# Side-chain changes in a minibinder against OBody AM3L15

The binder covers a face of OBody AM3L15, from Pyrobaculum aerophilum, where β-strands and neighboring loops present aromatic and aliphatic side chains among charged ones. All structures and outcomes described here are model predictions, and none has been tested by experiment.

Target sequence: VSPKKTHWTAEITPNLHGSEVVVAGWVAHLGDYGRVKIVKVSDREGGAAVPVYLERGKTPDHLFKVFAELSREDVVVIKGIVEAGWPVALDTGVEIFPSEIWILNKAKPLPID

Starting binder, 64 residues: NEERSRLLRRFISIFVEVIDDLDEETAEEIEELFTEASSVDDDEVFFRILRRVLALLLESFGRQ

Structure prediction before any mutation:
């Protein structure tokens, strides 16, 4: 059973640095850069999406298998720790480092082995 | 290195915000550079990669 949402994505702000949060929404963007991967999660049309980062050496290894199964528009629930970053004009200034990723709805069927 | 990882994530976040405004070749090159940067163990090489990313972004939004 997935955890209960604690925050809307718009509420994930730098003042939550160090806090554990649960966000729910859809995958707005996926990026895979080797040891670092990004999932942007949105829960309202036209609103800010929050970046969720997976990083080798920091992120539990099993979550990389979950990342590999994600597609854009999947509905997800993500639990993680908020880390505040440097504020810049083009950036939200926050990052989520996940401890749990739940796929609630797939945009396409999951592969069966 | 935590400091390199933080800086790389900042560049990735900026890139993702503007990716739709980049031509496909430029976006692919930046993604390859990020992949290289994620594995780098040397500060000089790491910053050289990020300077290349910055140069590509500036060329894309500046006049040629």
């Amino acid at each position: 059973v997935s955890p209960k949402k604690t925050h809307w994505t718009a509420e994930i702000t730098p003042n939550l640095h160090g806090s554990e949060v649960v966000v729910a929404g859809w995958v707005a963007h996926l990026g895979d850069y080797g040891r670092v991967k990004i999932v942007k999660v949105s829960d309202r049309e036209g609103g800010a999406a929050v970046p969720v980062y997976l990083e080798r050496g920091k992120t539990p290894d099993h979550l990389f298998k979950v990342f590999a199964e994600l597609s854009r528009e999947d509905v997800v629930v993500i639990k993680g720790i908020v880390e505040a970053g440097w504020p810049v004009a083009l950036d939200t200034g926050v990052e989520i480092f996940p401890s749990e990723i739940w796929i609630l709805n797939k945009a396409k069927p999951l592969p069966i082995d | 290195n935590e400091e390199r990882s933080r800086l790389l994530r900042r560049f990735i976040s900026i890139f993702v915000e503007v990716i739709d405004d980049l031509d496909e070749e430029t976006a692919e090159e930046i993604e390859e550079l990020f992949t290289e940067a994620s594995s780098v163990d040397d500060d000089e090489v790491f910053f050289r990669i990020l300077r290349r990313v910055l140069a590509l972004l500036l060329e894309s939004f500046g006049r040629q």

Helix 1 of the binder lies across the strands, with Arg9 reaching target Glu55 and Glu95, and Ile12 and Val16 resting on target Ile38. Helix 2 meets target Tyr33 and Arg35. Mutations are always in the binder. Each mutant is built on and compared with the running best, initially the starting design.

## Glu2Lys

With Glu2Lys, predicted binding comes out about equal to that of the running best. Glu2, early in helix 1, sits near the like-charged target Glu83. Lysine removes this pairing but forms no lasting contact, suggesting that the repulsion costs little. Glu2 stays.

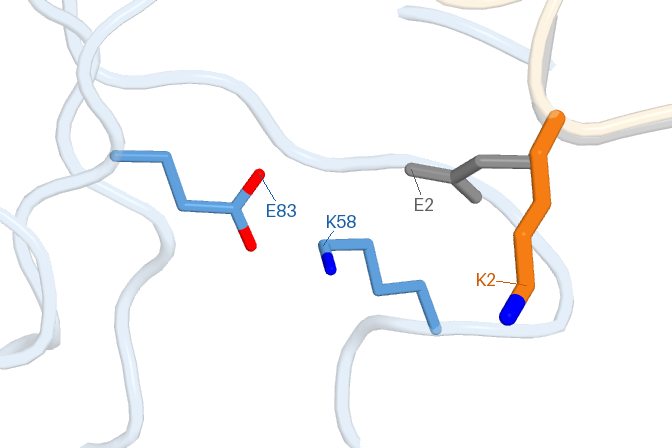
Glu2Lys near target Lys58 and Glu83, with the old side chain in gray, the new one in orange and target residues in blue. Dashes in these pictures mark polar contacts in a single prediction; some don't hold up in repeat predictions, and the text doesn't count them.

## Val16Glu/Phe34Ile

Val16Glu/Phe34Ile is predicted to reduce affinity sharply and is set aside. Val16 rests against target His29, Ile38 and Lys40, and Phe34 in helix 2 against target Tyr33. The mutant cannot be placed reliably. Partly burying a carboxylate or losing an aromatic partner for the tyrosine could each be responsible.

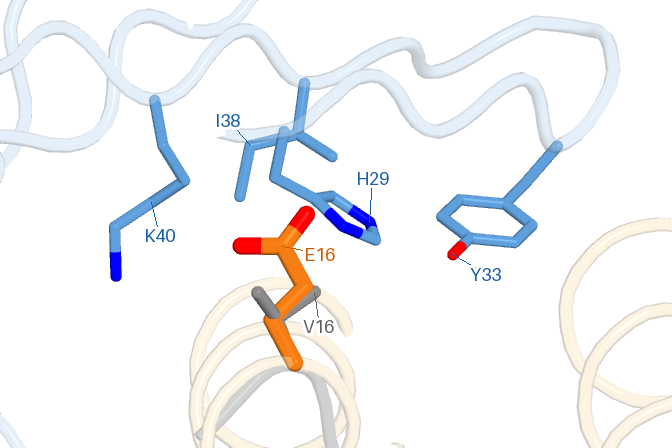
Val16Glu, overlaid on the earlier pose, with target His29, Tyr33, Ile38 and Lys40.

## Leu7Phe/Ser39Ala

For Leu7Phe/Ser39Ala, the model expects binding to fall, and neither mutation is kept. Phe7 reaches target Trp86, where leucine had no stable contact. In helix 2, however, Ala39 gives up the serine's marginal contact with target Arg35, and neighboring Ser38 loses its packing and backbone hydrogen bond to that arginine. These losses may outweigh the new aromatic contact.

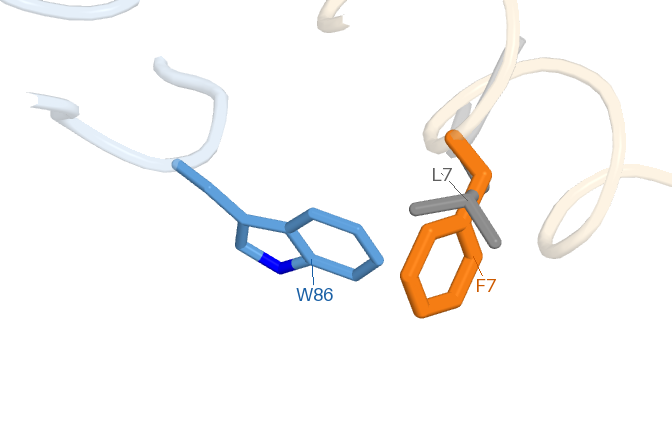
Leu7Phe beside target Trp86.

## Arg9Leu/Ser39Pro

With Arg9Leu/Ser39Pro, predicted binding is far weaker, and the running best stands. Arg9 lies against target Tyr53 and Phe97, has a backbone hydrogen bond with Tyr53, and forms salt bridges with target Glu55 and Glu95. Leucine cannot pair with these acids, while proline may distort helix 2 near target Arg35. No dependable pose emerges, and either mutation could be the cause.

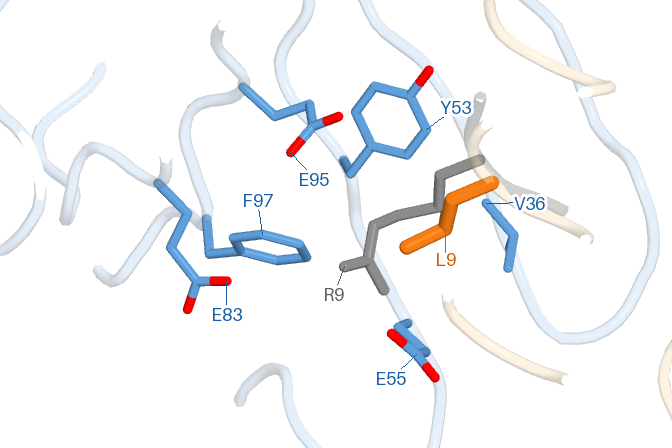
Arg9Leu among target Tyr53, Glu55, Glu95 and Phe97.

## Leu8Ala/Ser13Gln

Leu8Ala/Ser13Gln is predicted to cut affinity steeply and is dropped. Leu8 only grazes target Val36, whereas Ser13 hydrogen-bonds to target Tyr53. The mutant's placement is uncertain. Glutamine may fit the serine's site poorly, although alanine could also remove support within helix 1.

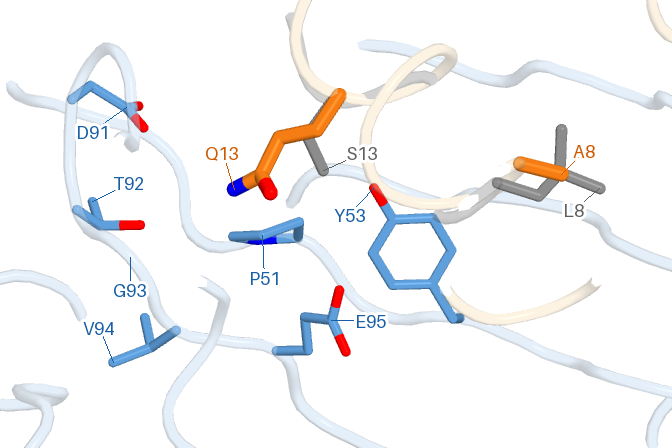
Ser13Gln and Leu8Ala, with target Pro51, Tyr53, Asp91 and Glu95.

## Glu17Asp

For Glu17Asp, the model expects binding to rise, and this mutant becomes the running best. Aspartate keeps the salt bridge to target Lys40 but leaves target Leu90. Binder Ser13 switches its hydrogen bonds from target Tyr53 to Lys40, Ile12 also leaves Tyr53, and Phe15 gains contact with target Tyr33. The shorter acid seems to let helix 1 settle differently while retaining its charge pair.

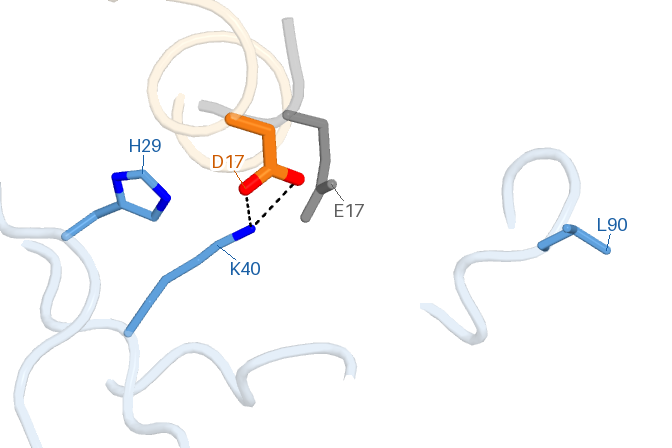
Glu17Asp with target His29, Lys40 and Leu90.

## Arg10Trp/Ser13Glu

With Arg10Trp/Ser13Glu, computed binding is weaker than for the running best, which is retained. Trp10 touches target Pro87 but forfeits the arginine's salt bridge to target Asp91 and its contacts with target Trp86. Glu13 trades hydrogen bonds to target Lys40 for one to Tyr53 and packs against Pro51 and Ala89. It also approaches target Glu95, while binder Asp17 nears target Asp91. The added packing probably cannot offset the less favorable charges.

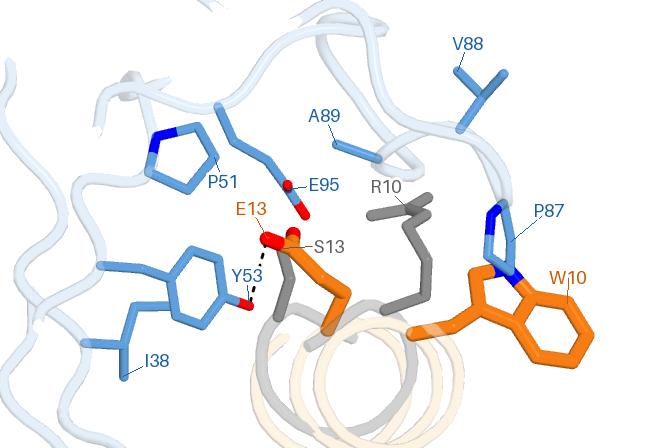
Ser13Glu and Arg10Trp, with target Pro51, Tyr53, Pro87 and Glu95.

## Ile12Glu/Glu31Ser

Ile12Glu/Glu31Ser is predicted to lower affinity greatly and is not adopted. Ile12 occupies a hydrophobic patch formed by target Tyr33, Val36 and Ile38, and Glu31 in helix 2 leans on the same tyrosine. The mutant takes a different pose, in which neither new residue holds a contact. A charge on this patch is a plausible cause, though this pair does not isolate it.

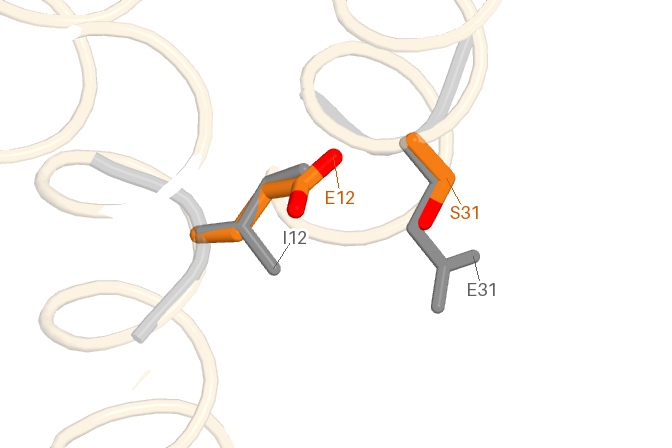
Ile12Glu and Glu31Ser, with the old binder overlaid on the new pose and no target residue near enough to draw.

## Gly62Ala

For Gly62Ala, the model expects binding to hold, and glycine stays. Neither residue engages the target from this loop near the binder's C terminus. A salt bridge between binder Asp20 and target Arg72 disappears without evident cost.

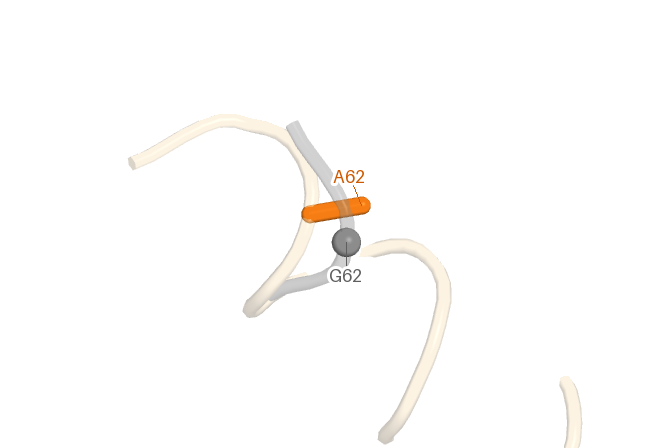
Gly62Ala, with no target residue close enough to show.

## Ile12Tyr/Glu31Leu

With Ile12Tyr/Glu31Leu, predicted binding is much weaker, so both mutations are discarded. Both original residues contact target Tyr33, and the mutant has no reliable pose. Tyrosine may be too bulky for the patch that isoleucine fits, but an effect of Leu31 cannot be excluded.

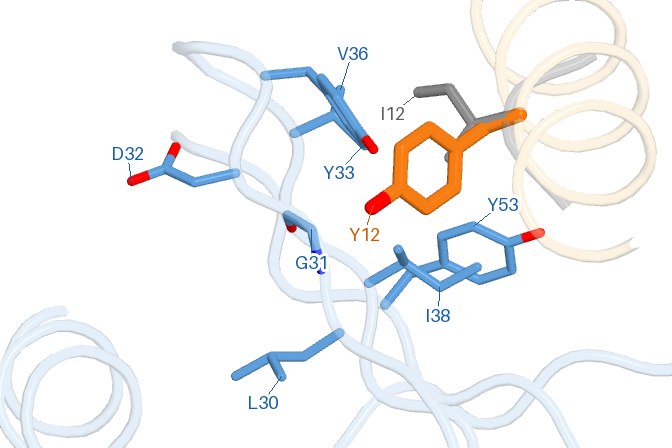
Ile12Tyr, overlaid on the earlier pose, with target Tyr33, Val36, Ile38 and Tyr53.

## Arg9Lys

Arg9Lys is predicted to reduce affinity drastically, and arginine is retained. Although the charge is conserved, the model finds no convincing placement. Charge alone therefore seems insufficient: lysine is shorter and lacks the flat guanidinium group suited to bridging target Glu55 and Glu95 beside Tyr53 and Phe97.

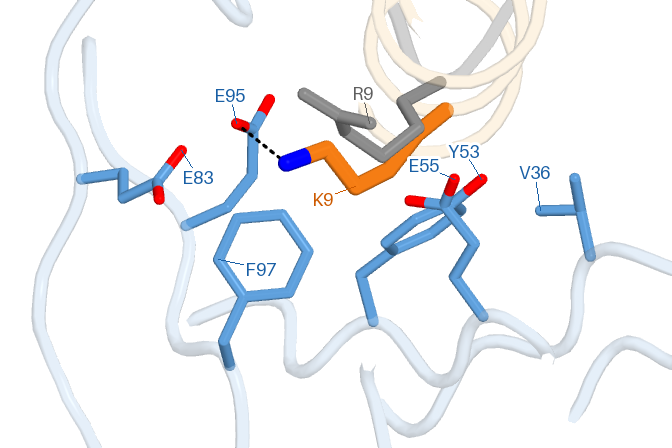
Arg9Lys among target Tyr53, Glu55, Glu95 and Phe97.

## Arg9Trp/Arg10Phe

For Arg9Trp/Arg10Phe, the model expects binding to fall steeply, leaving the running best unchanged. The arginines form salt bridges with target Glu55, Glu95 and Asp91, which aromatic rings cannot replace. The bound arrangement becomes uncertain, and the two contributions cannot be separated.

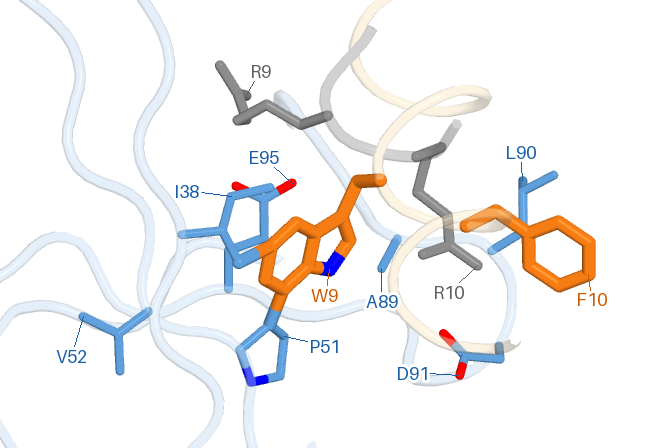
Arg9Trp and Arg10Phe, with target Ile38, Pro51, Asp91 and Glu95.

## Arg9Val/Glu31Gln

With Arg9Val/Glu31Gln, predicted binding is far below that of the running best, and the mutant is set aside. No trustworthy pose is found. Glutamine is a mild change beside target Tyr33, whereas valine offers neither reach nor charge to target Glu55 and Glu95. Given the Arg9Lys result, losing the arginine is probably enough to explain the outcome.

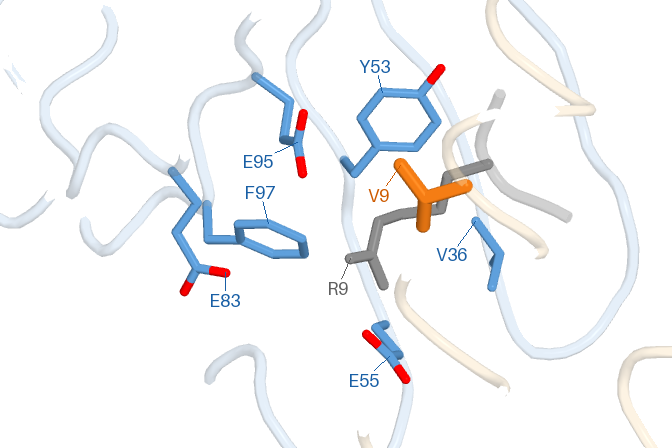
Arg9Val among target Tyr53, Glu55, Glu95 and Phe97.

## Ser13Arg

Ser13Arg is predicted to reduce affinity severely and is not kept. Arg13 gains salt bridges to target Asp91 and Glu95 and a backbone hydrogen bond with target Tyr53, but loses the serine's bonds to target Lys40. Binder Arg10, Val16 and Asp20 lose contact with target Trp86, Tyr33 and Arg72, respectively. Accommodating the long side chain may displace the helix, costing more than the new salt bridges return.

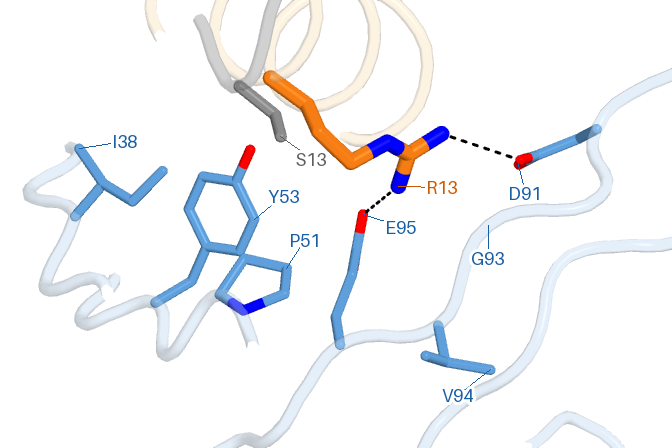
Ser13Arg with target Pro51, Tyr53, Asp91 and Glu95.

## Ser13Asn/Glu31Ser

For Ser13Asn/Glu31Ser, the model expects binding to rise, and both mutations enter the running best. Asn13 hydrogen-bonds to target Lys40 and Asp91 and rests on target Pro51. Its compact amide, both donor and acceptor, appears suited to these oppositely charged partners. Ser31 maintains contact with target Tyr33, while Arg10 no longer lies against target Trp86. Neither mutation can be credited alone, but the tolerance of Ser31 points to Glu12 as the problem in Ile12Glu/Glu31Ser.

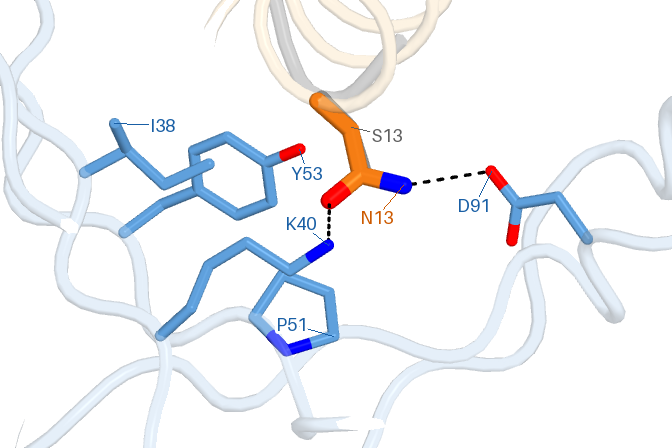
Ser13Asn with target Lys40, Pro51, Tyr53 and Asp91.

## Asn13Asp/Asp17Glu

With Asn13Asp/Asp17Glu, computed binding is much weaker, and the running best stands. Asp13 exchanges the links to target Lys40 and Asp91 for a hydrogen bond to target Tyr53 and sits near the like-charged Glu95. Glu17 still pairs with Lys40, but binder Val16 loses its backbone hydrogen bond with target His29 and its packing against Tyr33 and Lys40. Charge repulsion and the return of the longer acid may both contribute.

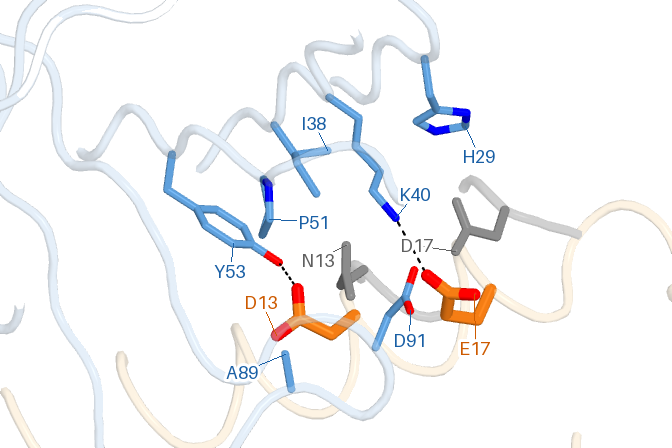
Asn13Asp and Asp17Glu, with target His29, Lys40, Tyr53 and Asp91.

## Arg10Lys

Arg10Lys is predicted to preserve affinity, and with no clear gain Arg10 stays. Lysine retains the salt bridge to target Asp91, suggesting that either basic side chain serves here, unlike at position 9.

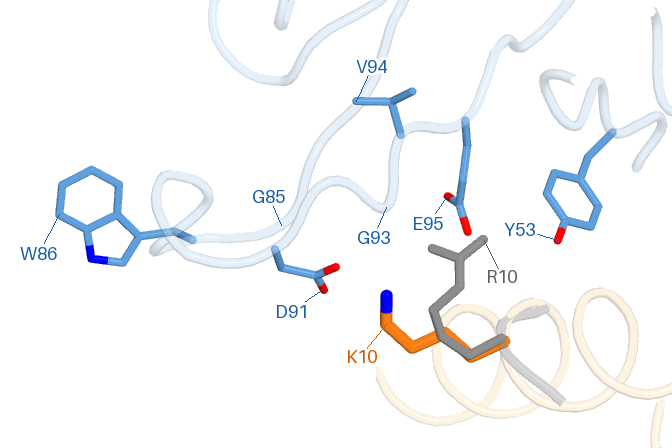
Arg10Lys with target Trp86, Asp91 and Glu95.

## The resulting design

The best design overall carries Ser13Asn/Glu17Asp/Glu31Ser. It is predicted to bind more strongly than the starting design, with a confidently modelled interface.

Final binder: NEERSRLLRRFINIFVDVIDDLDEETAEEISELFTEASSVDDDEVFFRILRRVLALLLESFGRQ

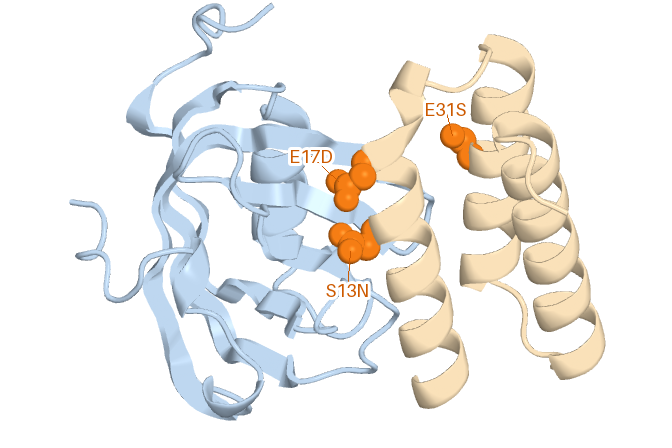
The whole final complex, with the target in pale blue, the binder in pale orange and side chains that differ from the start as orange spheres.

## What this target wants from a binder

The predictions favor an interface carried by helix 1, with arginine at position 9 spanning target Glu55 and Glu95 beside Tyr53 and Phe97. Position 10 can be arginine or lysine, paired with target Asp91. Position 13 suits a small, neutral hydrogen-bonding residue, with asparagine linking target Lys40 and Asp91, and position 17 favors aspartate over glutamate opposite Lys40.

Compact hydrophobic residues at 12 and 16 cover the patch around target Tyr33 and Ile38, although the evidence comes from double mutants. Binder Phe15, Ser31, Phe34 and Thr35 surround Tyr33, while Ser38 hydrogen-bonds to the neighboring target backbone. Positions 2 and 62 are indifferent to the changes tried.

The predictions argue against replacing Arg9, even with lysine, against long or charged residues at 13, and, less directly, against acids at 12 or 16 and a bulky ring at 12. New contacts appear to be of little value when they displace those already holding the helices in place.